Student: Which surface of the target does this binder cover?

Tutor: It covers a patch of strands bearing valine and leucine side chains, bordered by largely acidic loops and an arginine. The target is a DUF4926 domain-containing protein from the Telluria group, and the binder is a helical minibinder of 94 residues. All structures and binding changes here are computed predictions, not observations.

Student: The target sequence is: MQVNDQVQLKKVAEGDEESLGRAGLVVKVVGRDDDPEQVCTVDLDETPTHHSGQVEVLTTDLTFLGR

The starting binder is: MSERERREAEERVREIKKRIIIIIAEADEAEEELPREEFVEKLEELIEEAEESIEEVERIVEEYPSEELIEAKEEAKQRFNRFVEEELRKLEEQ

Computed backbone of the complex, before any changes:
């Protein structure tokens, strides 16, 4: 995952199931390059039911959609 | 043990994994930005924070022992141990 990757949530915290499948852009990546798990900050796109906002998630919770 | 409590434990363990990854990145930044003496002090603080996080995940898995949570604990401990060993080796080489 890199900054500006477009991604989609495939796993969410308990109680946040409405966010499943929301998409957005990676704005920050934390972690070593050779680590299979990194922490991403994703700026989620606005939807009719949700305002835009940032979430902090593991890379394994994301599906890569493109750059 | 309820299914909700198990899922809350899983979520807490995932938060701890994120925290350890962030601590390691803070140590990498400190190594690049700080003089050796300040870096060593910062590294000691970061190691203590990670140790507290590992202790928390051990308590969670003791209360909610599942194969998934045990594996996550072992992965977190391996990530932390590898980090500490690498940083100590670097300091000894200086």
């Amino acid at each position: 995952m890199q900054v500006n990757d477009q991604v989609q949530l495939k796993k969410v915290a308990e109680g946040d199931e409405e966010s499943l499948g929301r998409a957005g852009l990676v704005v920050k990546v934390v972690g070593r390059d050779d680590d299979p798990e990194q922490v991403c900050t994703v700026d989620l796109d606005e939807t009719p039911t949700h305002h835009s906002g940032q979430v902090e998630v593991l890379t394994t919770d994301l599906t890569f959609l493109g750059r | 043990m309820s299914e909700r409590e198990r899922r809350e434990a899983e979520e807490r363990v995932r938060e701890i994994k994120k925290r350890i990854i962030i601590i390691i990145a803070e140590a990498d930044e400190a190594e690049e930005e700080l003089p050796r003496e300040e870096f060593v002090e910062k590294l000691e603080e970061l190691i203590e924070e990670a140790e507290e996080s590992i202790e928390e995940v051990e308590r969670i898995v003791e209360e909610y022992p599942s194969e998934e949570l045990i594996e996550a604990k072992e992965e977190a401990k391996q990530r932390f141990n590898r980090f500490v060993e690498e940083e100590l080796r670097k300091l000894e080489e200086q």

Let's take residues as the binder's unless we call them the target's. What happens with leucine in place of Ile21 and tyrosine in place of Phe83?

Tutor: Ile21, on helix 1, rests against target Glu37, Gln38 and Val39, while Phe83, on helix 3, grazes target Arg32. The variant is predicted to bind more weakly. Leu21 keeps only target Val39, and Tyr83 makes no lasting contact. Isoleucine's shape may fit better, though either mutation could be responsible.

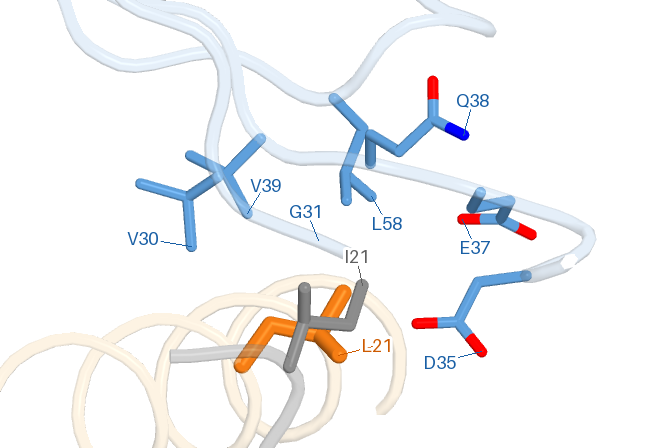
Leucine (orange) in place of Ile21 (gray), with target residues including Glu37, Gln38 and Val39 in blue. These views use one predicted model apiece and draw its polar contacts as dashes; only those that persist from model to model count as bonds in the text.

Student: What about alanine in place of Arg7 and arginine in place of Glu8?

Tutor: Arg7 forms a salt bridge with target Glu14, and Glu8 has no stable partner there. The prediction is essentially unchanged. Both new residues only brush that glutamate, suggesting the bridge is dispensable.

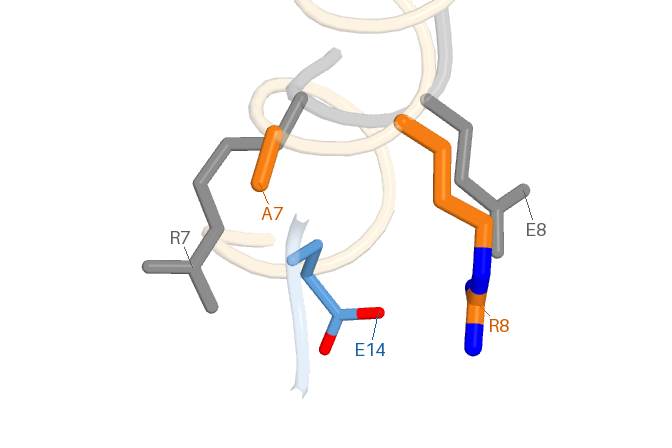
Alanine in place of Arg7 and arginine in place of Glu8, with target Glu14.

Student: And serine in place of both Ile22 and Arg36?

Tutor: Ile22 skims target Val30, Val39 and Glu56; Arg36, on helix 2, is off the interface. Predicted binding stays about level. Ser22 skims only target Val30 and Ser36 stays clear, so there is probably little to lose.

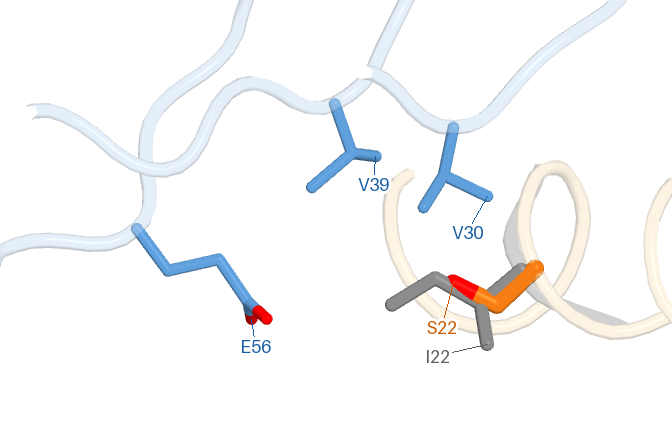
Serine in place of Ile22, with target Val30, Val39 and Glu56.

Student: How about lysine in place of Arg7, glutamine in place of Asp28 and tyrosine in place of Arg79?

Tutor: All three originals form salt bridges: Arg7 to target Glu14, Asp28 to target Arg32, and Arg79 to target Asp35 and Glu37. The computed effect is roughly neutral. Lys7 lies against target Glu14, Gln28 disengages, and Tyr79 meets target Asp35 and Pro36. A new bridge from Arg82 to target Asp35 may offset the losses.

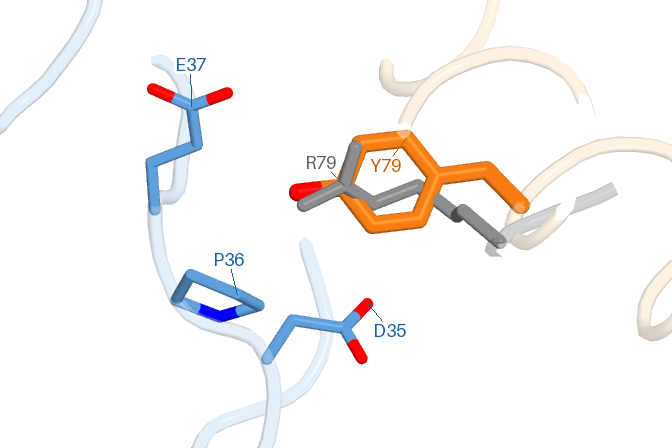
Tyrosine in place of Arg79, with target Asp35, Pro36 and Glu37.

Student: What do aspartate in place of Glu11 and arginine in place of Glu75 do?

Tutor: Glu11 touches target Ala13, and Glu75 sits near the like-charged target Glu37. This pair is computed to be favorable and becomes the running best. Asp11 keeps its alanine contact and adds a hydrogen bond to the backbone of target Glu14, while Arg75 bridges to target Glu37. Both the added bond and turning repulsion into attraction plausibly contribute.

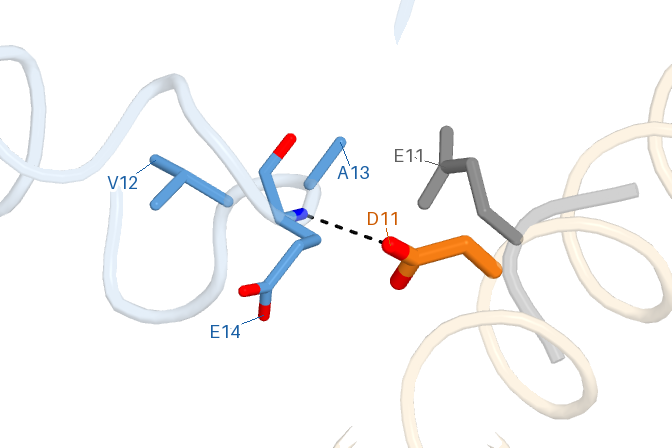
Aspartate in place of Glu11, with target Val12, Ala13 and Glu14.

Student: On that design, what about lysine in place of Arg7 and leucine in place of Arg14?

Tutor: Arg7 pairs with target Glu14, and Arg14 leans on target Leu58. The variant comes out behind in the prediction. Leu14 keeps that packing, but Lys7 hardly reaches its partner, and Lys18 loses target Val57. Removing a positive charge facing an acidic target may also matter.

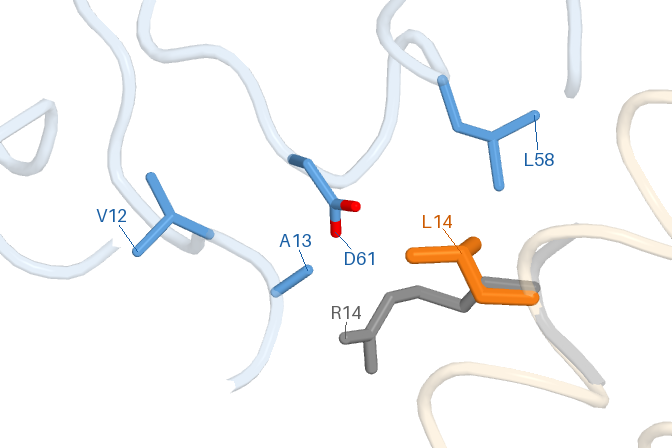
Leucine in place of Arg14, with target Val12, Ala13, Leu58 and Asp61.

Student: And glutamate in place of Lys18, asparagine in place of Asp28 and glutamine in place of Glu87?

Tutor: Lys18 lies across target Val39, Val57 and Leu58 and hydrogen-bonds to the backbone of target Glu56. Both acids pair with target Arg32. The predicted effect is strongly negative, and no reliable binding arrangement emerges, so the new contacts are unknown. Glutamate cannot donate lysine's hydrogen bond, a possible cause alongside the two neutralized acids.

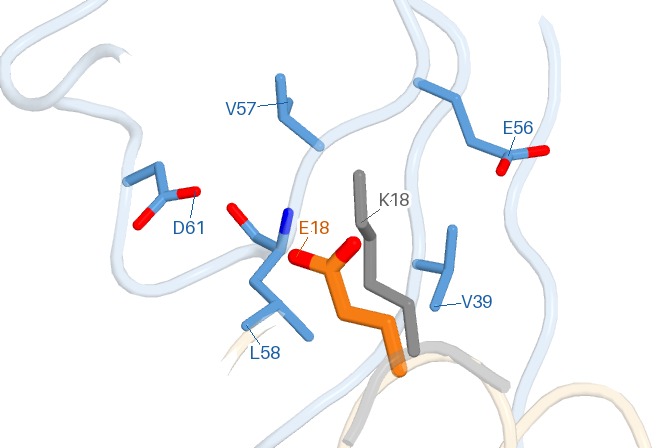
Glutamate in place of Lys18, overlaid on the earlier design's pose, with target Val39, Glu56, Val57 and Leu58.

Student: What comes of tyrosine in place of Ile21 and tryptophan in place of Asp28?

Tutor: Here Ile21 contacts target Val30, Glu37 and Val39, and Asp28 bridges to target Arg32. These mutations are expected to hurt a great deal. Tyr21 loses target Val30, Trp28 trades the bridge for packing, and Lys17 and Ile24 lose packing contacts. The two bulky rings may disturb how helix 1 sits.

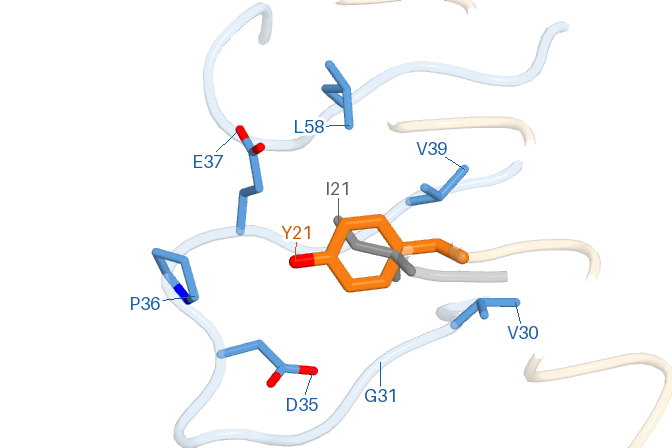
Tyrosine in place of Ile21, with target residues including Val30, Glu37 and Val39.

Student: How about arginine in place of Ala76, lysine in place of Arg79 and histidine in place of Glu87?

Tutor: Ala76 has no regular contact, Arg79 bridges to target Asp35 and Glu37, and Glu87 to target Arg32. The variant comes out ahead in the prediction and is now the running best. Arg76 pairs with target Glu37, which Lys17 and Arg75 release. Lys79 keeps both bridges, and His87 only grazes the target arginine. Position 76 may be better placed to reach the acidic loop, though its effect isn't isolated.

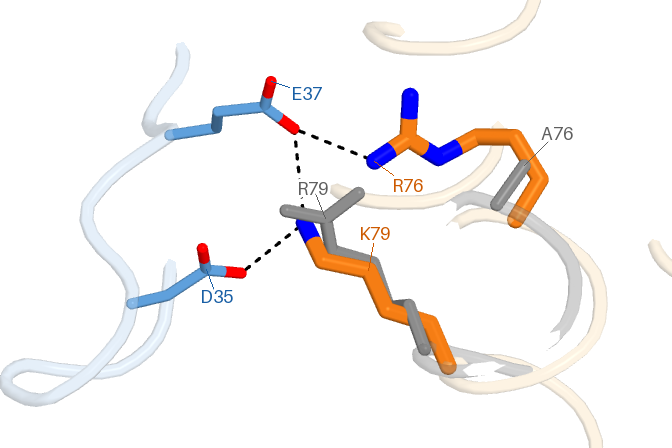
Lysine in place of Arg79 and arginine in place of Ala76, with target Asp35 and Glu37.

Student: What about arginine in place of Asp11 and methionine in place of Ala25?

Tutor: Asp11 holds target Ala13 and the backbone of target Glu14; Ala25 just reaches target Val30 and Gly31. The combination is computed to be unfavorable. Met25 settles against target Val30, Gly31 and Arg32, but Arg11 loses the hydrogen bond, and Glu8, Arg14 and Ile21 shed packing. Those losses seem to outweigh the gain.

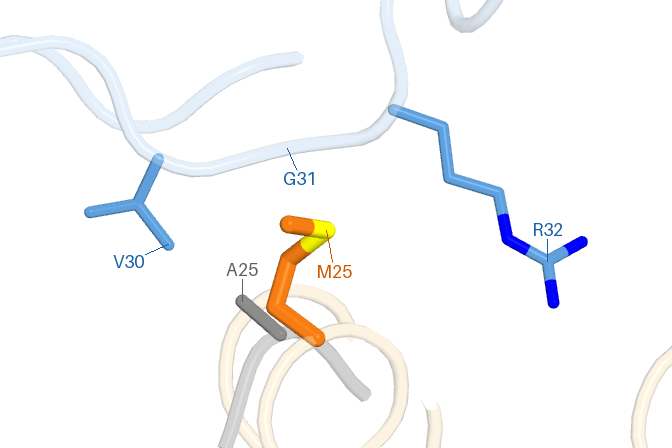
Methionine in place of Ala25, with target Val30, Gly31 and Arg32.

Student: And tyrosine in place of Asp11, leucine in place of Asp28 and phenylalanine in place of Glu86?

Tutor: Asp11 makes that backbone bond, and the other two acids pair with target Arg32. This variant is predicted to bind far more weakly. Tyr11 retains only target Ala13, while Leu28 and Phe86 find no lasting partner. Hydrophobic bulk apparently cannot replace this set of polar interactions.

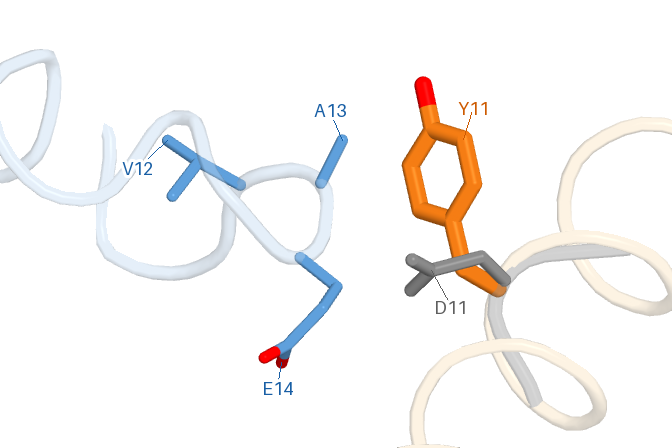
Tyrosine in place of Asp11, with target Val12, Ala13 and Glu14.

Student: What happens with glutamate in place of Lys18 and methionine in place of Ile21?

Tutor: Lys18 spans the target's strands, and Ile21 contacts target Val30, Glu37, Gln38 and Val39. The variant falls far behind in the prediction, with a placement too uncertain to read contacts from. Both variants carrying Glu18 behave this way, which suggests an acid is unwelcome there, although neither tests it alone.

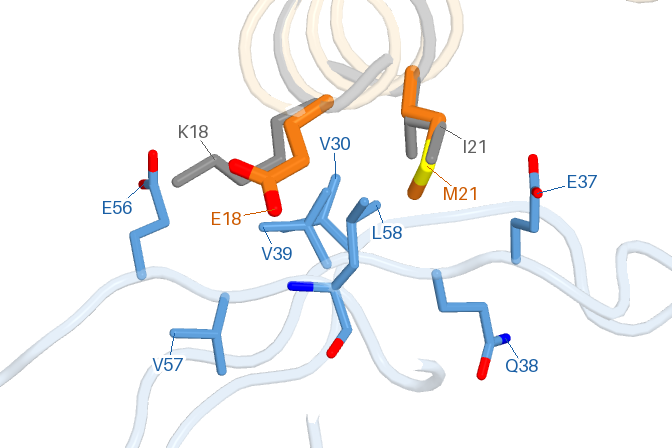
Methionine in place of Ile21 and glutamate in place of Lys18, overlaid on the earlier design's pose, with target residues including Val39, Glu56 and Leu58.

Student: How about lysine in place of Glu49 and glutamate in place of Arg82?

Tutor: Neither Glu49, on helix 2, nor Arg82, on helix 3, consistently touches the target. The predicted effect is positive, making this the running best. The new residues also stay out of contact. Elsewhere, Lys17 regains target Glu37 and Arg76 adds a bridge to target Asp35, while Lys79 loses its bridges. The contacts don't clearly explain the gain.

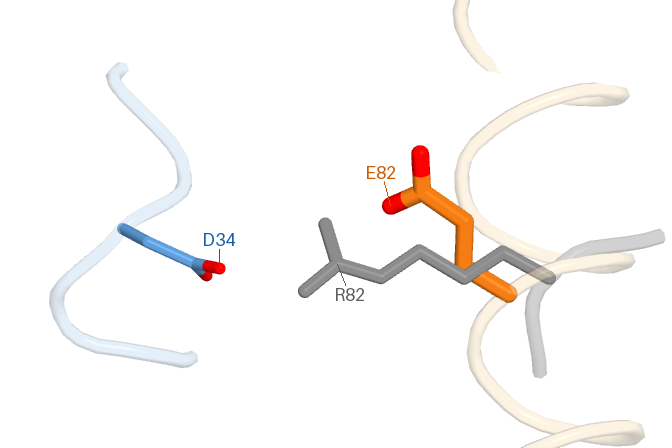
Glutamate in place of Arg82, with target Asp34.

Student: What do methionine in place of Lys18 and aspartate in place of Glu86 do?

Tutor: Lys18 combines strand packing with its bond to the backbone of target Glu56, and Glu86 pairs with target Arg32. The mutations are expected to hurt. Asp86 keeps the bridge and Met18 keeps the packing, so losing lysine's hydrogen bond and charge is the likelier cause, despite a new bridge from Arg14 to target Asp61.

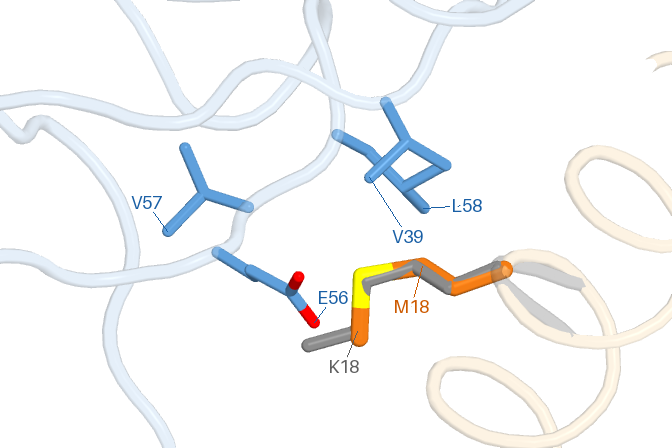
Methionine in place of Lys18, with target Val39, Glu56, Val57 and Leu58.

Student: And tyrosine in place of Arg76 with glutamine in place of Phe83?

Tutor: Arg76 bridges to target Asp35 and Glu37, and Phe83 brushes target Arg32. The prediction shows no real difference. Tyr76 hydrogen-bonds to target Glu37, Gln83 rests against the target arginine, and Lys79 takes over the bridge to target Asp35, which together probably compensate.

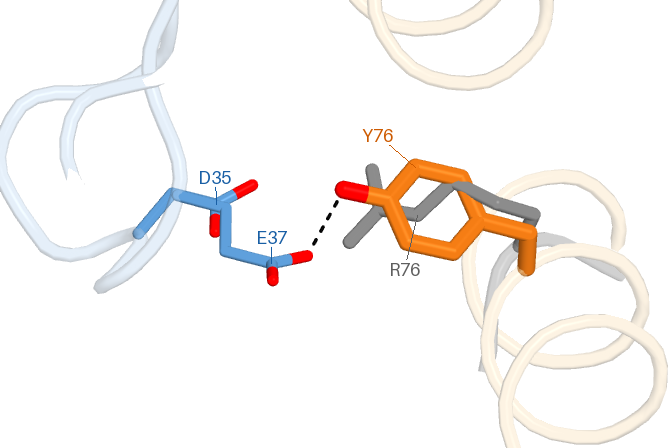
Tyrosine in place of Arg76, with target Asp35 and Glu37.

Student: What about methionine in place of Lys73 and valine in place of Arg76?

Tutor: Lys73 is off the interface, while Arg76 holds those same two target acids. The variant is predicted to bind more weakly. Neither new residue engages the target, although Lys79 again picks up target Asp35. Unlike arginine or tyrosine, valine offers target Glu37 no polar partner, which may explain the difference.

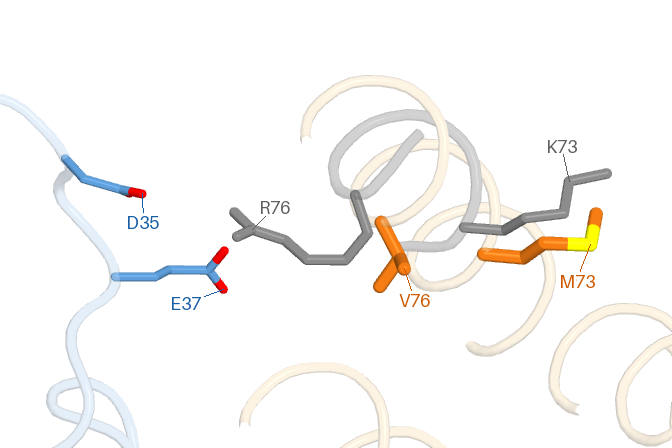
Valine in place of Arg76 and methionine in place of Lys73, with target Asp35 and Glu37.

Student: How about methionine in place of Ile24 and tyrosine in place of Phe83?

Tutor: Ile24 lies against target Arg32, which Phe83 only skims. Computed binding is about the same. Met24 lets go as Tyr83 closes in on that arginine, so one contact may substitute for the other.

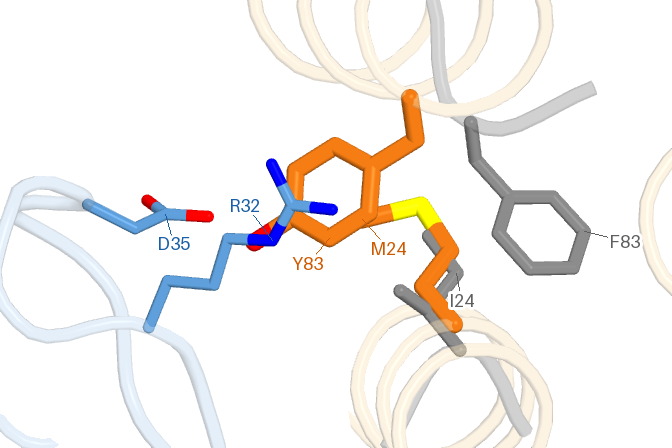
Tyrosine in place of Phe83 and methionine in place of Ile24, with target Arg32 and Asp35.

Student: Which design is best overall?

Tutor: It is the one that carries forward Asp11, Lys49, Arg75, Arg76, Lys79, Glu82 and His87. It is predicted to bind far more tightly than the start, with a confidently modelled interface. Its sequence is: MSERERREAEDRVREIKKRIIIIIAEADEAEEELPREEFVEKLEELIEKAEESIEEVERIVEEYPSEELIEAKERRKQKFNEFVEEHLRKLEEQ

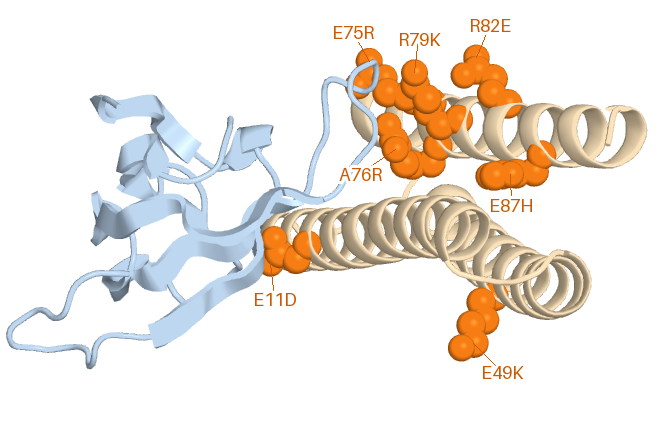
The final complex, with the target pale blue, the binder pale orange and side chains that differ from the start as orange spheres.

Student: So what does this target want from a binder?

Tutor: On helix 1, the predictions favor lysine at 18, whose long chain covers the target's hydrophobic strands while its tip bonds to the backbone, and isoleucine at 21 against target Val39. They also favor aspartate at 11 for the backbone of target Glu14, and keeping Arg14 over target Leu58.

Around that center, they favor complementary charges: Lys17 and Arg76 toward the target's loop bearing Asp35 and Glu37, no acid at 75, and Asp28 and Glu86 toward target Arg32. A hydrogen-bonding tyrosine also appears acceptable at 76, and positions 7, 22 and 24 seem tolerant.

They argue against an acid or a purely hydrophobic residue at 18, large rings at 21 and 28 together, valine at 76, and exchanging several polar contacts for hydrophobic bulk. Because every variant combines mutations, each of these preferences remains an inference.